# Substitutions in a minibinder against a DUF222 domain-containing protein from Bacteroidota

Target: MSGVNTTLSKAEADGLVLALDRTEVLAATVAQLRKDLDLGEADLPLPAVSNAAFESLRAHVLHALERWQRIGSTGLSRAINRVDLTERMVDAAMSRGGFSELAGMMVLRCLQKVLLRKHFAQKG

Starting binder: SREELRAKAREAIDFYRDQGFGDILADETPESLANQFSDAFGVPAEELLPIAREVYEEYKREN

All structures and binding outcomes here are computed predictions, not measurements.

## Asp39Ser and Ala40Arg

What is the predicted effect of Asp39Ser with Ala40Arg on affinity for the target?

Result: Predicted affinity falls sharply, so the starting binder remains the parent, the design to beat. In its third helix, Asp39 forms a salt bridge with target Arg117, and Ala40 rests against target Leu116. The variant cannot be placed reliably on the target, so its contacts are unknown. Removing an acid and adding a base near Arg117 could both be unfavorable.

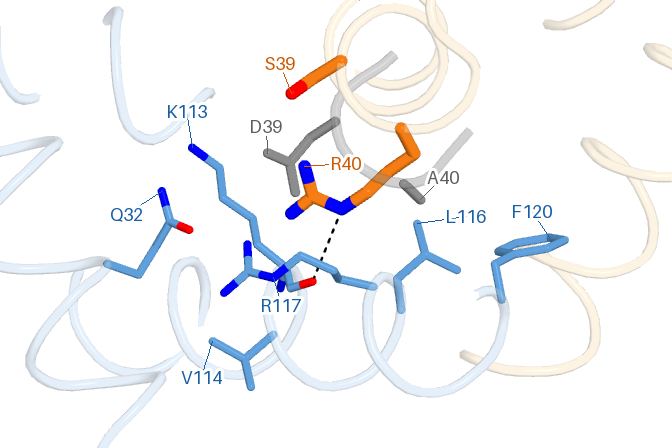
Asp39Ser and Ala40Arg near target Lys113, Leu116 and Arg117, with old side chains gray, new ones orange and target residues blue. Throughout, dashed lines are the polar contacts of just the one model drawn; only those that persist from model to model count as bonds in the text.

## Gln19Glu

Does Gln19Glu tend to improve or spoil predicted binding?

Result: It seems to do neither, and the parent stays. Gln19, in the first helix, only grazes target Leu16 and Leu115, and glutamate just brushes Leu16. Binder Ser32 also loses its hydrogen bond to the target's Asp84 backbone. Position 19 is probably too peripheral for the added charge to matter.

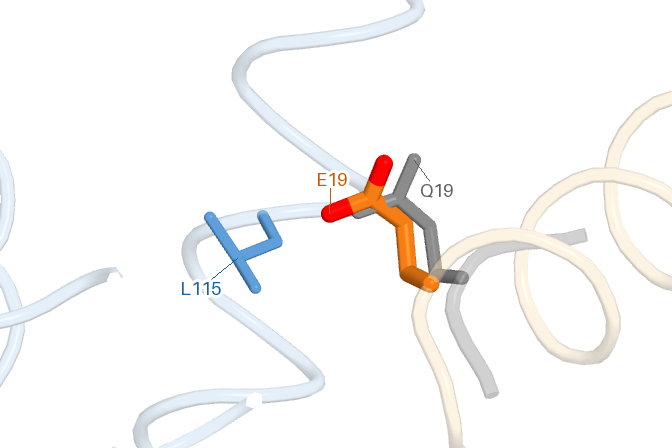
Gln19Glu beside target Leu115.

## Ala40Glu

Were the binder to carry Ala40Glu, how would it fare against the parent?

Result: It is predicted to bind far worse and is dropped. Glu40 gives up alanine's contact with target Leu116 and pairs with target Arg117. Binder Asp39 loses that partner and now lies near the like-charged target Asp84, while binder Gln36 loses its hydrogen bond to target Arg109. Both long, charged replacements at position 40 accompany large predicted losses, suggesting a need for something small and nonpolar.

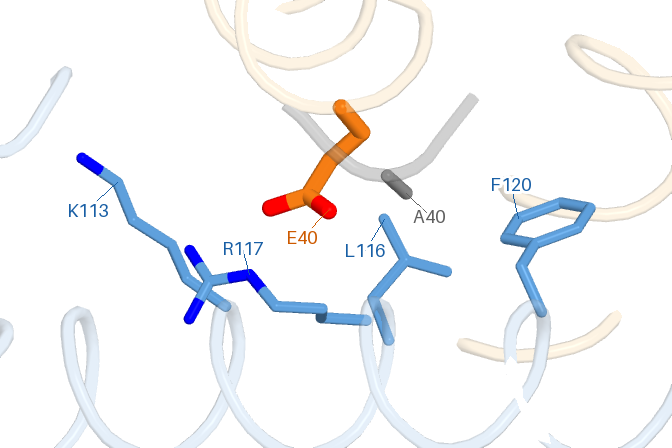
Ala40Glu among target Lys113, Leu116, Arg117 and Phe120.

## Asp23Tyr and Ile24Phe

How do Asp23Tyr and Ile24Phe together affect predicted affinity?

Result: Predicted affinity increases, and this variant becomes the parent. Both positions lie in the second helix. Asp23 sits near the like-charged target Glu12, whereas tyrosine lies against target Leu8, Arg96 and Met105 and hydrogen-bonds to Arg96. Ile24 touches target Met89, while phenylalanine also reaches Met105, Leu108 and Arg109.

Relieved repulsion and more buried nonpolar surface plausibly outweigh the loss of binder Ser32's hydrogen bond to target Asp84. Neither substitution can be credited alone.

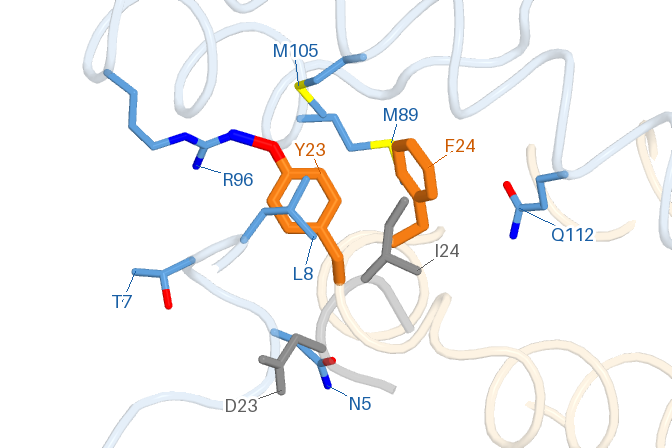
Asp23Tyr and Ile24Phe with target Leu8, Met89, Arg96 and Met105.

## Phe41Ala

Is Phe41Ala expected to help or harm binding?

Result: It is expected to harm it, so Phe41 stays. This third-helix ring lies against target Phe120, with which alanine makes no lasting contact. Binder Ala40 now touches Phe120, and binder Gln36 switches its hydrogen bond from target Arg109 to Asp84. These adjustments apparently cannot replace the contact between aromatic rings.

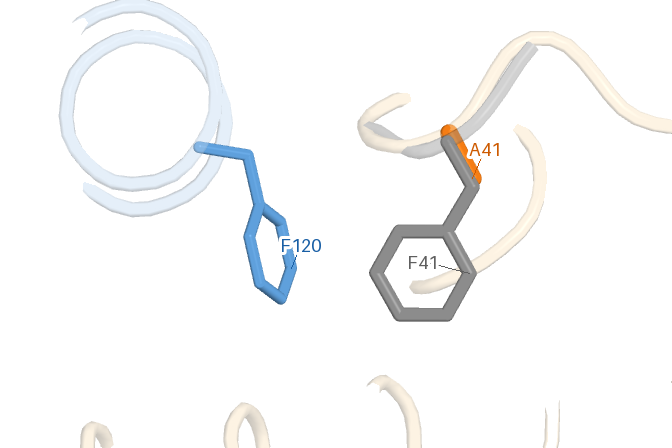
Phe41Ala opposite target Phe120.

## Glu28Asp

How would a binder carrying Glu28Asp compare with the parent?

Result: Predicted binding is on par, and the parent is kept. In the loop after the second helix, either acid touches target Met89 and forms a salt bridge with target Arg109. Binder Thr29 loses contact with target Thr86, while binder Gln36 gains contact with target Asp84. The preserved charge pair probably explains why the shorter side chain suffices.

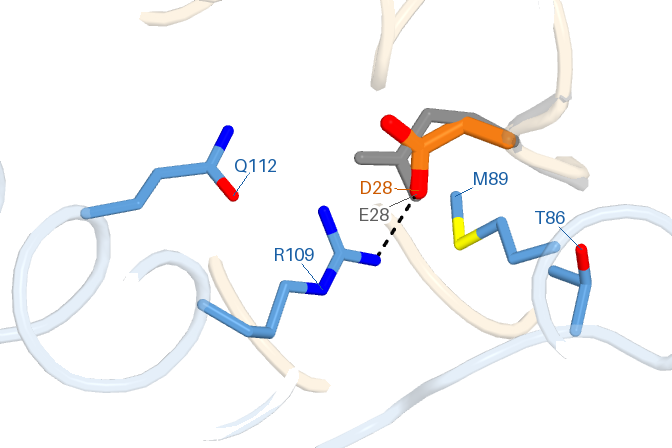
Glu28Asp near target Thr86, Met89 and Arg109.

## Phe24Met

What does Phe24Met do to predicted affinity?

Result: There is no discernible predicted effect, so Phe24 remains. Methionine keeps the contacts with target Met89 and Arg109 but not those with Met105 and Leu108, and binder Gln36 settles against Arg109. A flexible hydrophobic side chain seems to serve here about as well as a ring.

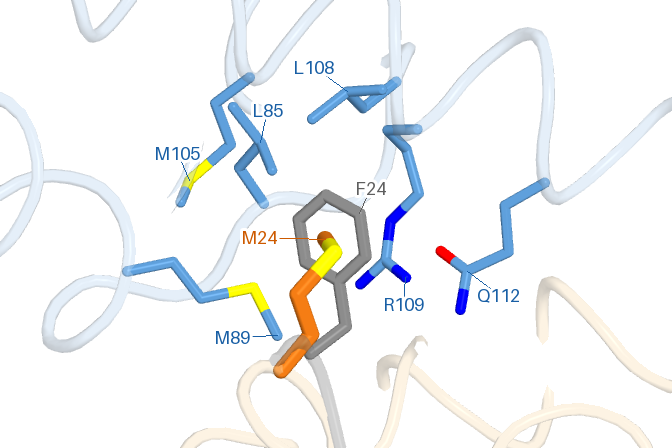
Phe24Met among target Met89, Met105, Leu108 and Arg109.

## Gly22Ala

Does Gly22Ala strengthen or weaken modelled binding?

Result: It appears to do neither and is not adopted. Neither residue makes persistent contact with the target from this second-helix position. Alanine generally favors a helix more than glycine does, but no benefit shows here.

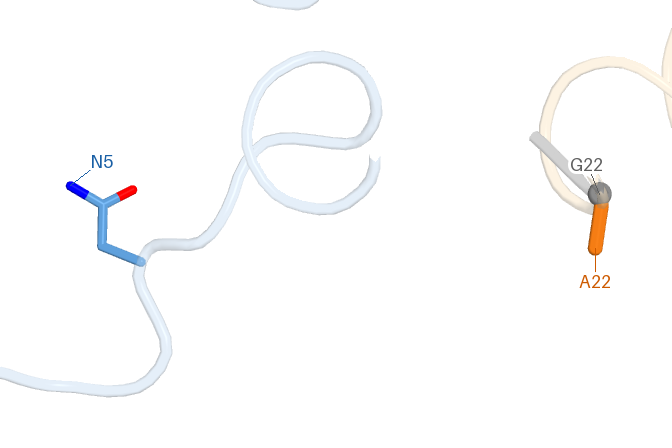
Gly22Ala with target Asn5.

## Ala26Asn

With Ala26Asn, how would the binder fare relative to the parent?

Result: It is predicted to bind about as well, and the parent stands. Ala26, in the second helix, has no regular partner on the target, and asparagine only skims target Arg88. Binder Tyr23 gains contact with target Glu12. The new amide forms no hydrogen bond to the target, which may be why it adds little.

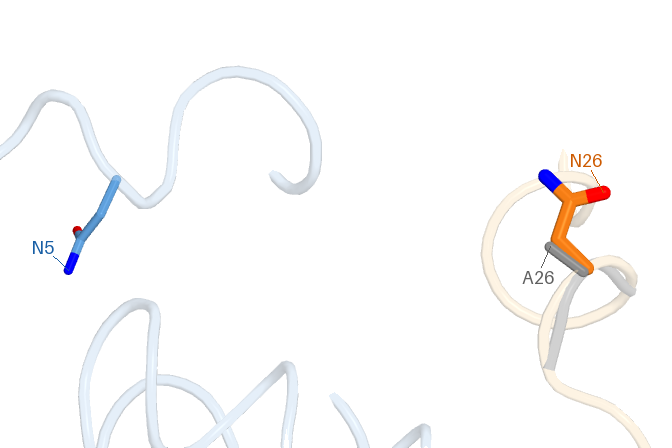
Ala26Asn with target Asn5.

## Phe15Thr

How does predicted affinity respond to Phe15Thr?

Result: It shows no clear change, so Phe15 is retained. From the first helix, the ring covers target Leu115, Leu116 and His119. Threonine still meets Leu116 and His119, and binder Gln19 takes up contact with Leu115. Together they may cover enough of this patch to stand in for the ring.

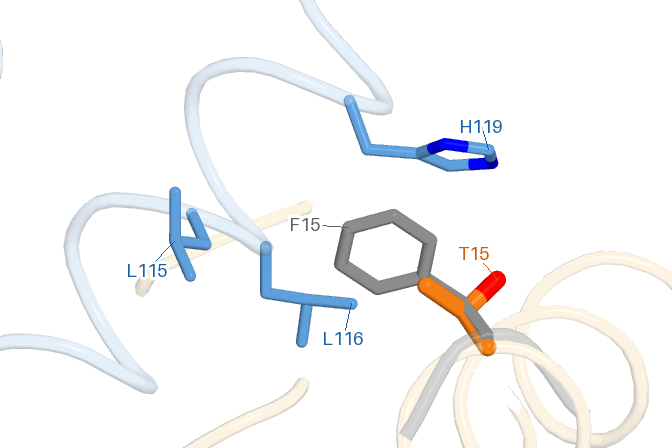
Phe15Thr facing target Leu115, Leu116 and His119.

## Ala12Val and Glu28Met

Do Ala12Val and Glu28Met together tend to improve or spoil predicted binding?

Result: They spoil it badly in the prediction, and neither is kept. Valine, in the first helix, touches target Leu116 and Phe120 just as alanine does. Met28 cannot form the salt bridge with target Arg109 and only grazes target Thr86 and Met89. Binder Phe21, Phe24 and Thr29 lose contact with target Leu115, Leu108 and Thr86, respectively. The missing charge, crowding at position 12, or both could be responsible.

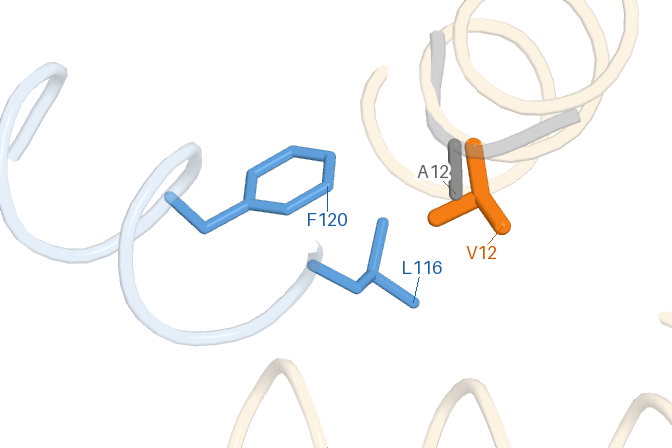
Ala12Val against target Leu116 and Phe120.

## Ala12Val and Phe15Ala

Were the binder to carry Ala12Val with Phe15Ala, how would it compare?

Result: It is predicted to bind worse than the parent, which stays. Val12 again meets target Leu116 and Phe120, but Ala15 no longer reaches target Leu115, Leu116 or His119. Binder Phe21 loses target Gln112, although binder Tyr23 and Gln36 gain contacts with target Glu12 and Arg109. Unlike threonine, alanine may be too short for position 15, but valine could also contribute to the decline.

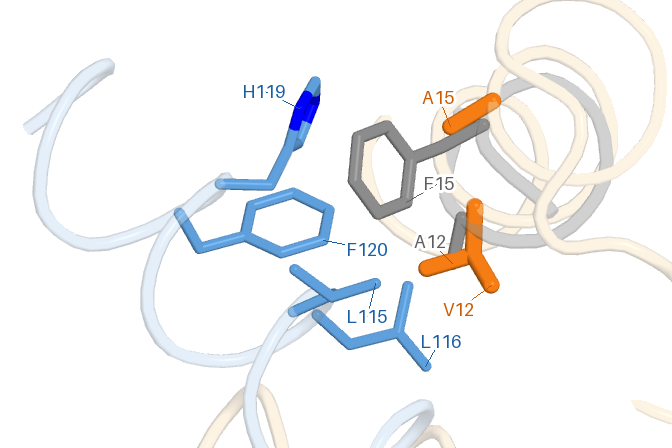
Ala12Val and Phe15Ala along target Leu115, Leu116, His119 and Phe120.

## Gly20Val and Tyr23Trp

What is the expected effect of Gly20Val with Tyr23Trp on affinity?

Result: No discernible change is predicted, and the parent is unchanged. Gly20, in the loop after the first helix, scarcely reaches target Leu16, while valine sits against target Glu12 and Gly15. Tryptophan keeps tyrosine's contacts with target Leu8 and Met105 and adds Thr7, but loses Arg96 and its hydrogen bond. Gains and losses may cancel, or each may be minor.

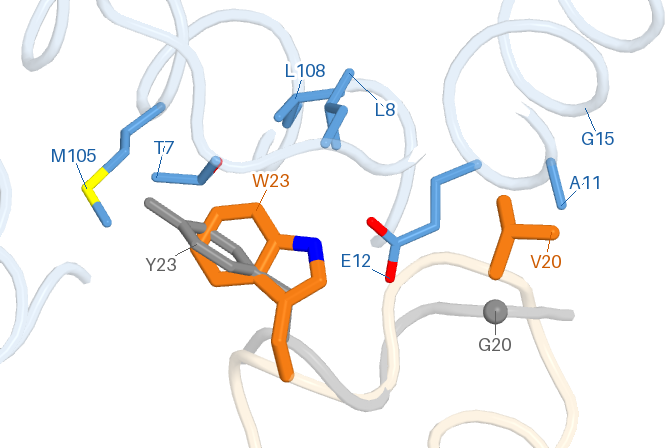
Gly20Val and Tyr23Trp near target Thr7, Leu8, Glu12, Gly15 and Met105.

## Ala12Asn

Is Ala12Asn predicted to improve or impair binding?

Result: It is predicted to impair it severely, so Ala12 stays. Asparagine still touches target Leu116 and Phe120, placing a polar amide against nonpolar side chains. Binder Tyr16 loses Leu116 and gains a hydrogen bond to target Gln112, while binder Gln36 gains Leu116 and loses its hydrogen bond to target Arg109. Every variant that enlarges position 12 does worse, suggesting a tight space, with polarity a possible further cost.

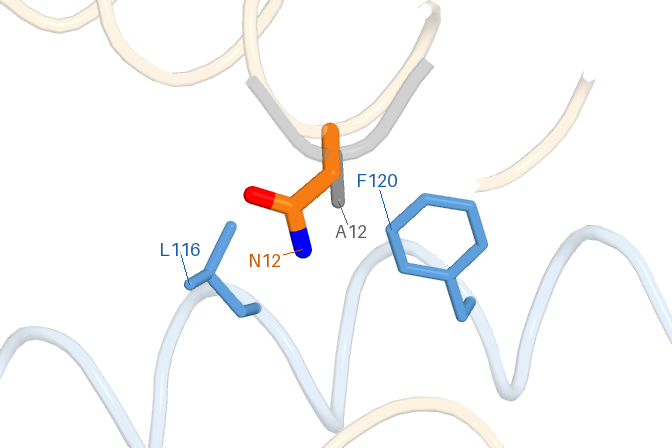
Ala12Asn against target Leu116 and Phe120.

## Glu28Tyr

How would the binder fare against the parent if it carried Glu28Tyr?

Result: It is expected to bind far worse and is set aside. Tyrosine touches target Met89 and Arg109 and hydrogen-bonds to Arg109 and Gln112, but the salt bridge is gone. Binder Phe24 and Thr29 lose contact with target Arg109 and Thr86, and binder Asn35 loses its hydrogen bond to target Asp84. Aspartate is tolerated while both variants with a neutral residue here fare badly, so the negative charge probably matters. The ring's bulk may also disturb its neighbors.

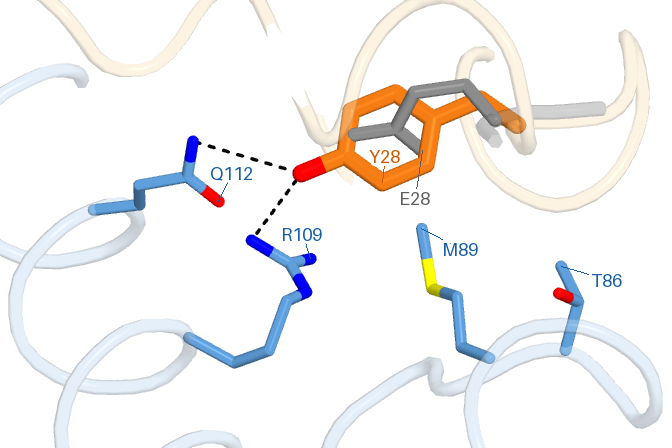
Glu28Tyr among target Thr86, Met89, Arg109 and Gln112.

## Asp27Asn

What effect does Asp27Asn have on predicted affinity?

Result: Predicted affinity increases, and the substitution is carried forward. At the end of the second helix, both residues touch target Met89 and make a backbone hydrogen bond with target Thr86. The salt bridge to target Arg88 becomes a neutral hydrogen bond. The contacts do not readily explain the gain, though an amide may be easier to shield from water than a charge.

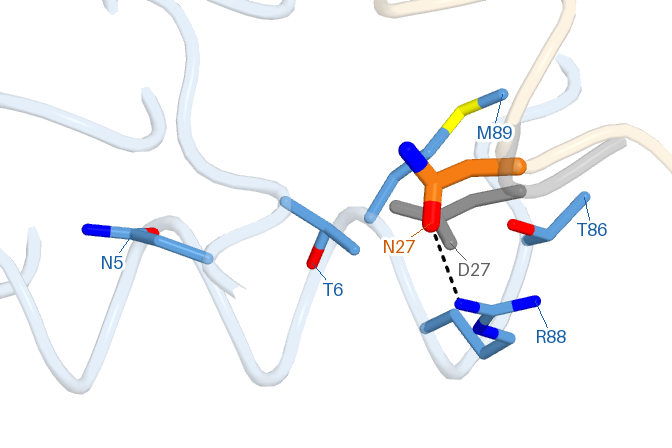
Asp27Asn near target Thr86, Arg88 and Met89.

## The final design

The best design carries Asp23Tyr, Ile24Phe and Asp27Asn. It is predicted to bind far better than the starting binder, with a confidently modelled interface.

Final binder: SREELRAKAREAIDFYRDQGFGYFLANETPESLANQFSDAFGVPAEELLPIAREVYEEYKREN

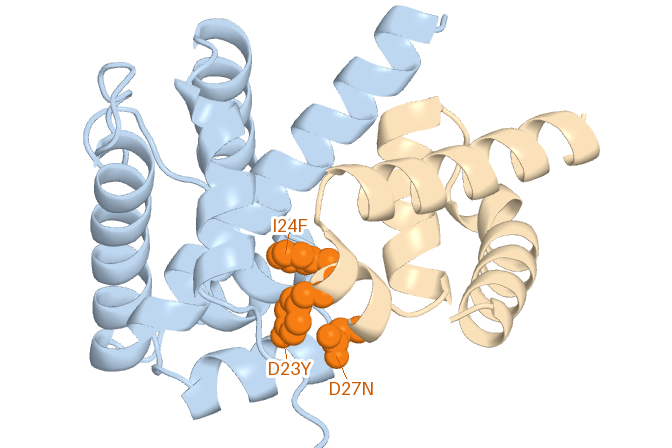
The whole final complex, with the target pale blue, the binder pale orange and the side chains that differ from the start as orange spheres.

## What this target wants from a binder

The predictions favor a close nonpolar fit along the target helix bearing Leu116 and Phe120: alanine at binder positions 12 and 40, and an aromatic ring at 41. Binder position 15 accepts phenylalanine or threonine. Binder Lys8, Glu11, Tyr16 and Phe21 also contact this helix, but their importance is untested.

Around target Leu8, Met89 and Met105, the predictions favor an aromatic residue at binder position 23 together with a large hydrophobic one at 24. Tyr23's hydrogen bond to target Arg96 seems dispensable, since the final model lacks it and shows the ring against target Thr6, Thr7, Leu8 and Met105.

Charge preferences depend on the site. The predictions favor an acid at binder position 28, facing target Arg109, but a neutral amide at 27, facing target Arg88. Binder Asp39 keeps its salt bridge with target Arg117, although it is never changed alone. The substitutions tried at binder positions 19, 22 and 26 make little difference.

The changes to avoid, by these predictions, are enlarging binder position 12, putting a long charged side chain at 40, trimming Phe41 to alanine and replacing the acid at 28 with a bulky neutral residue.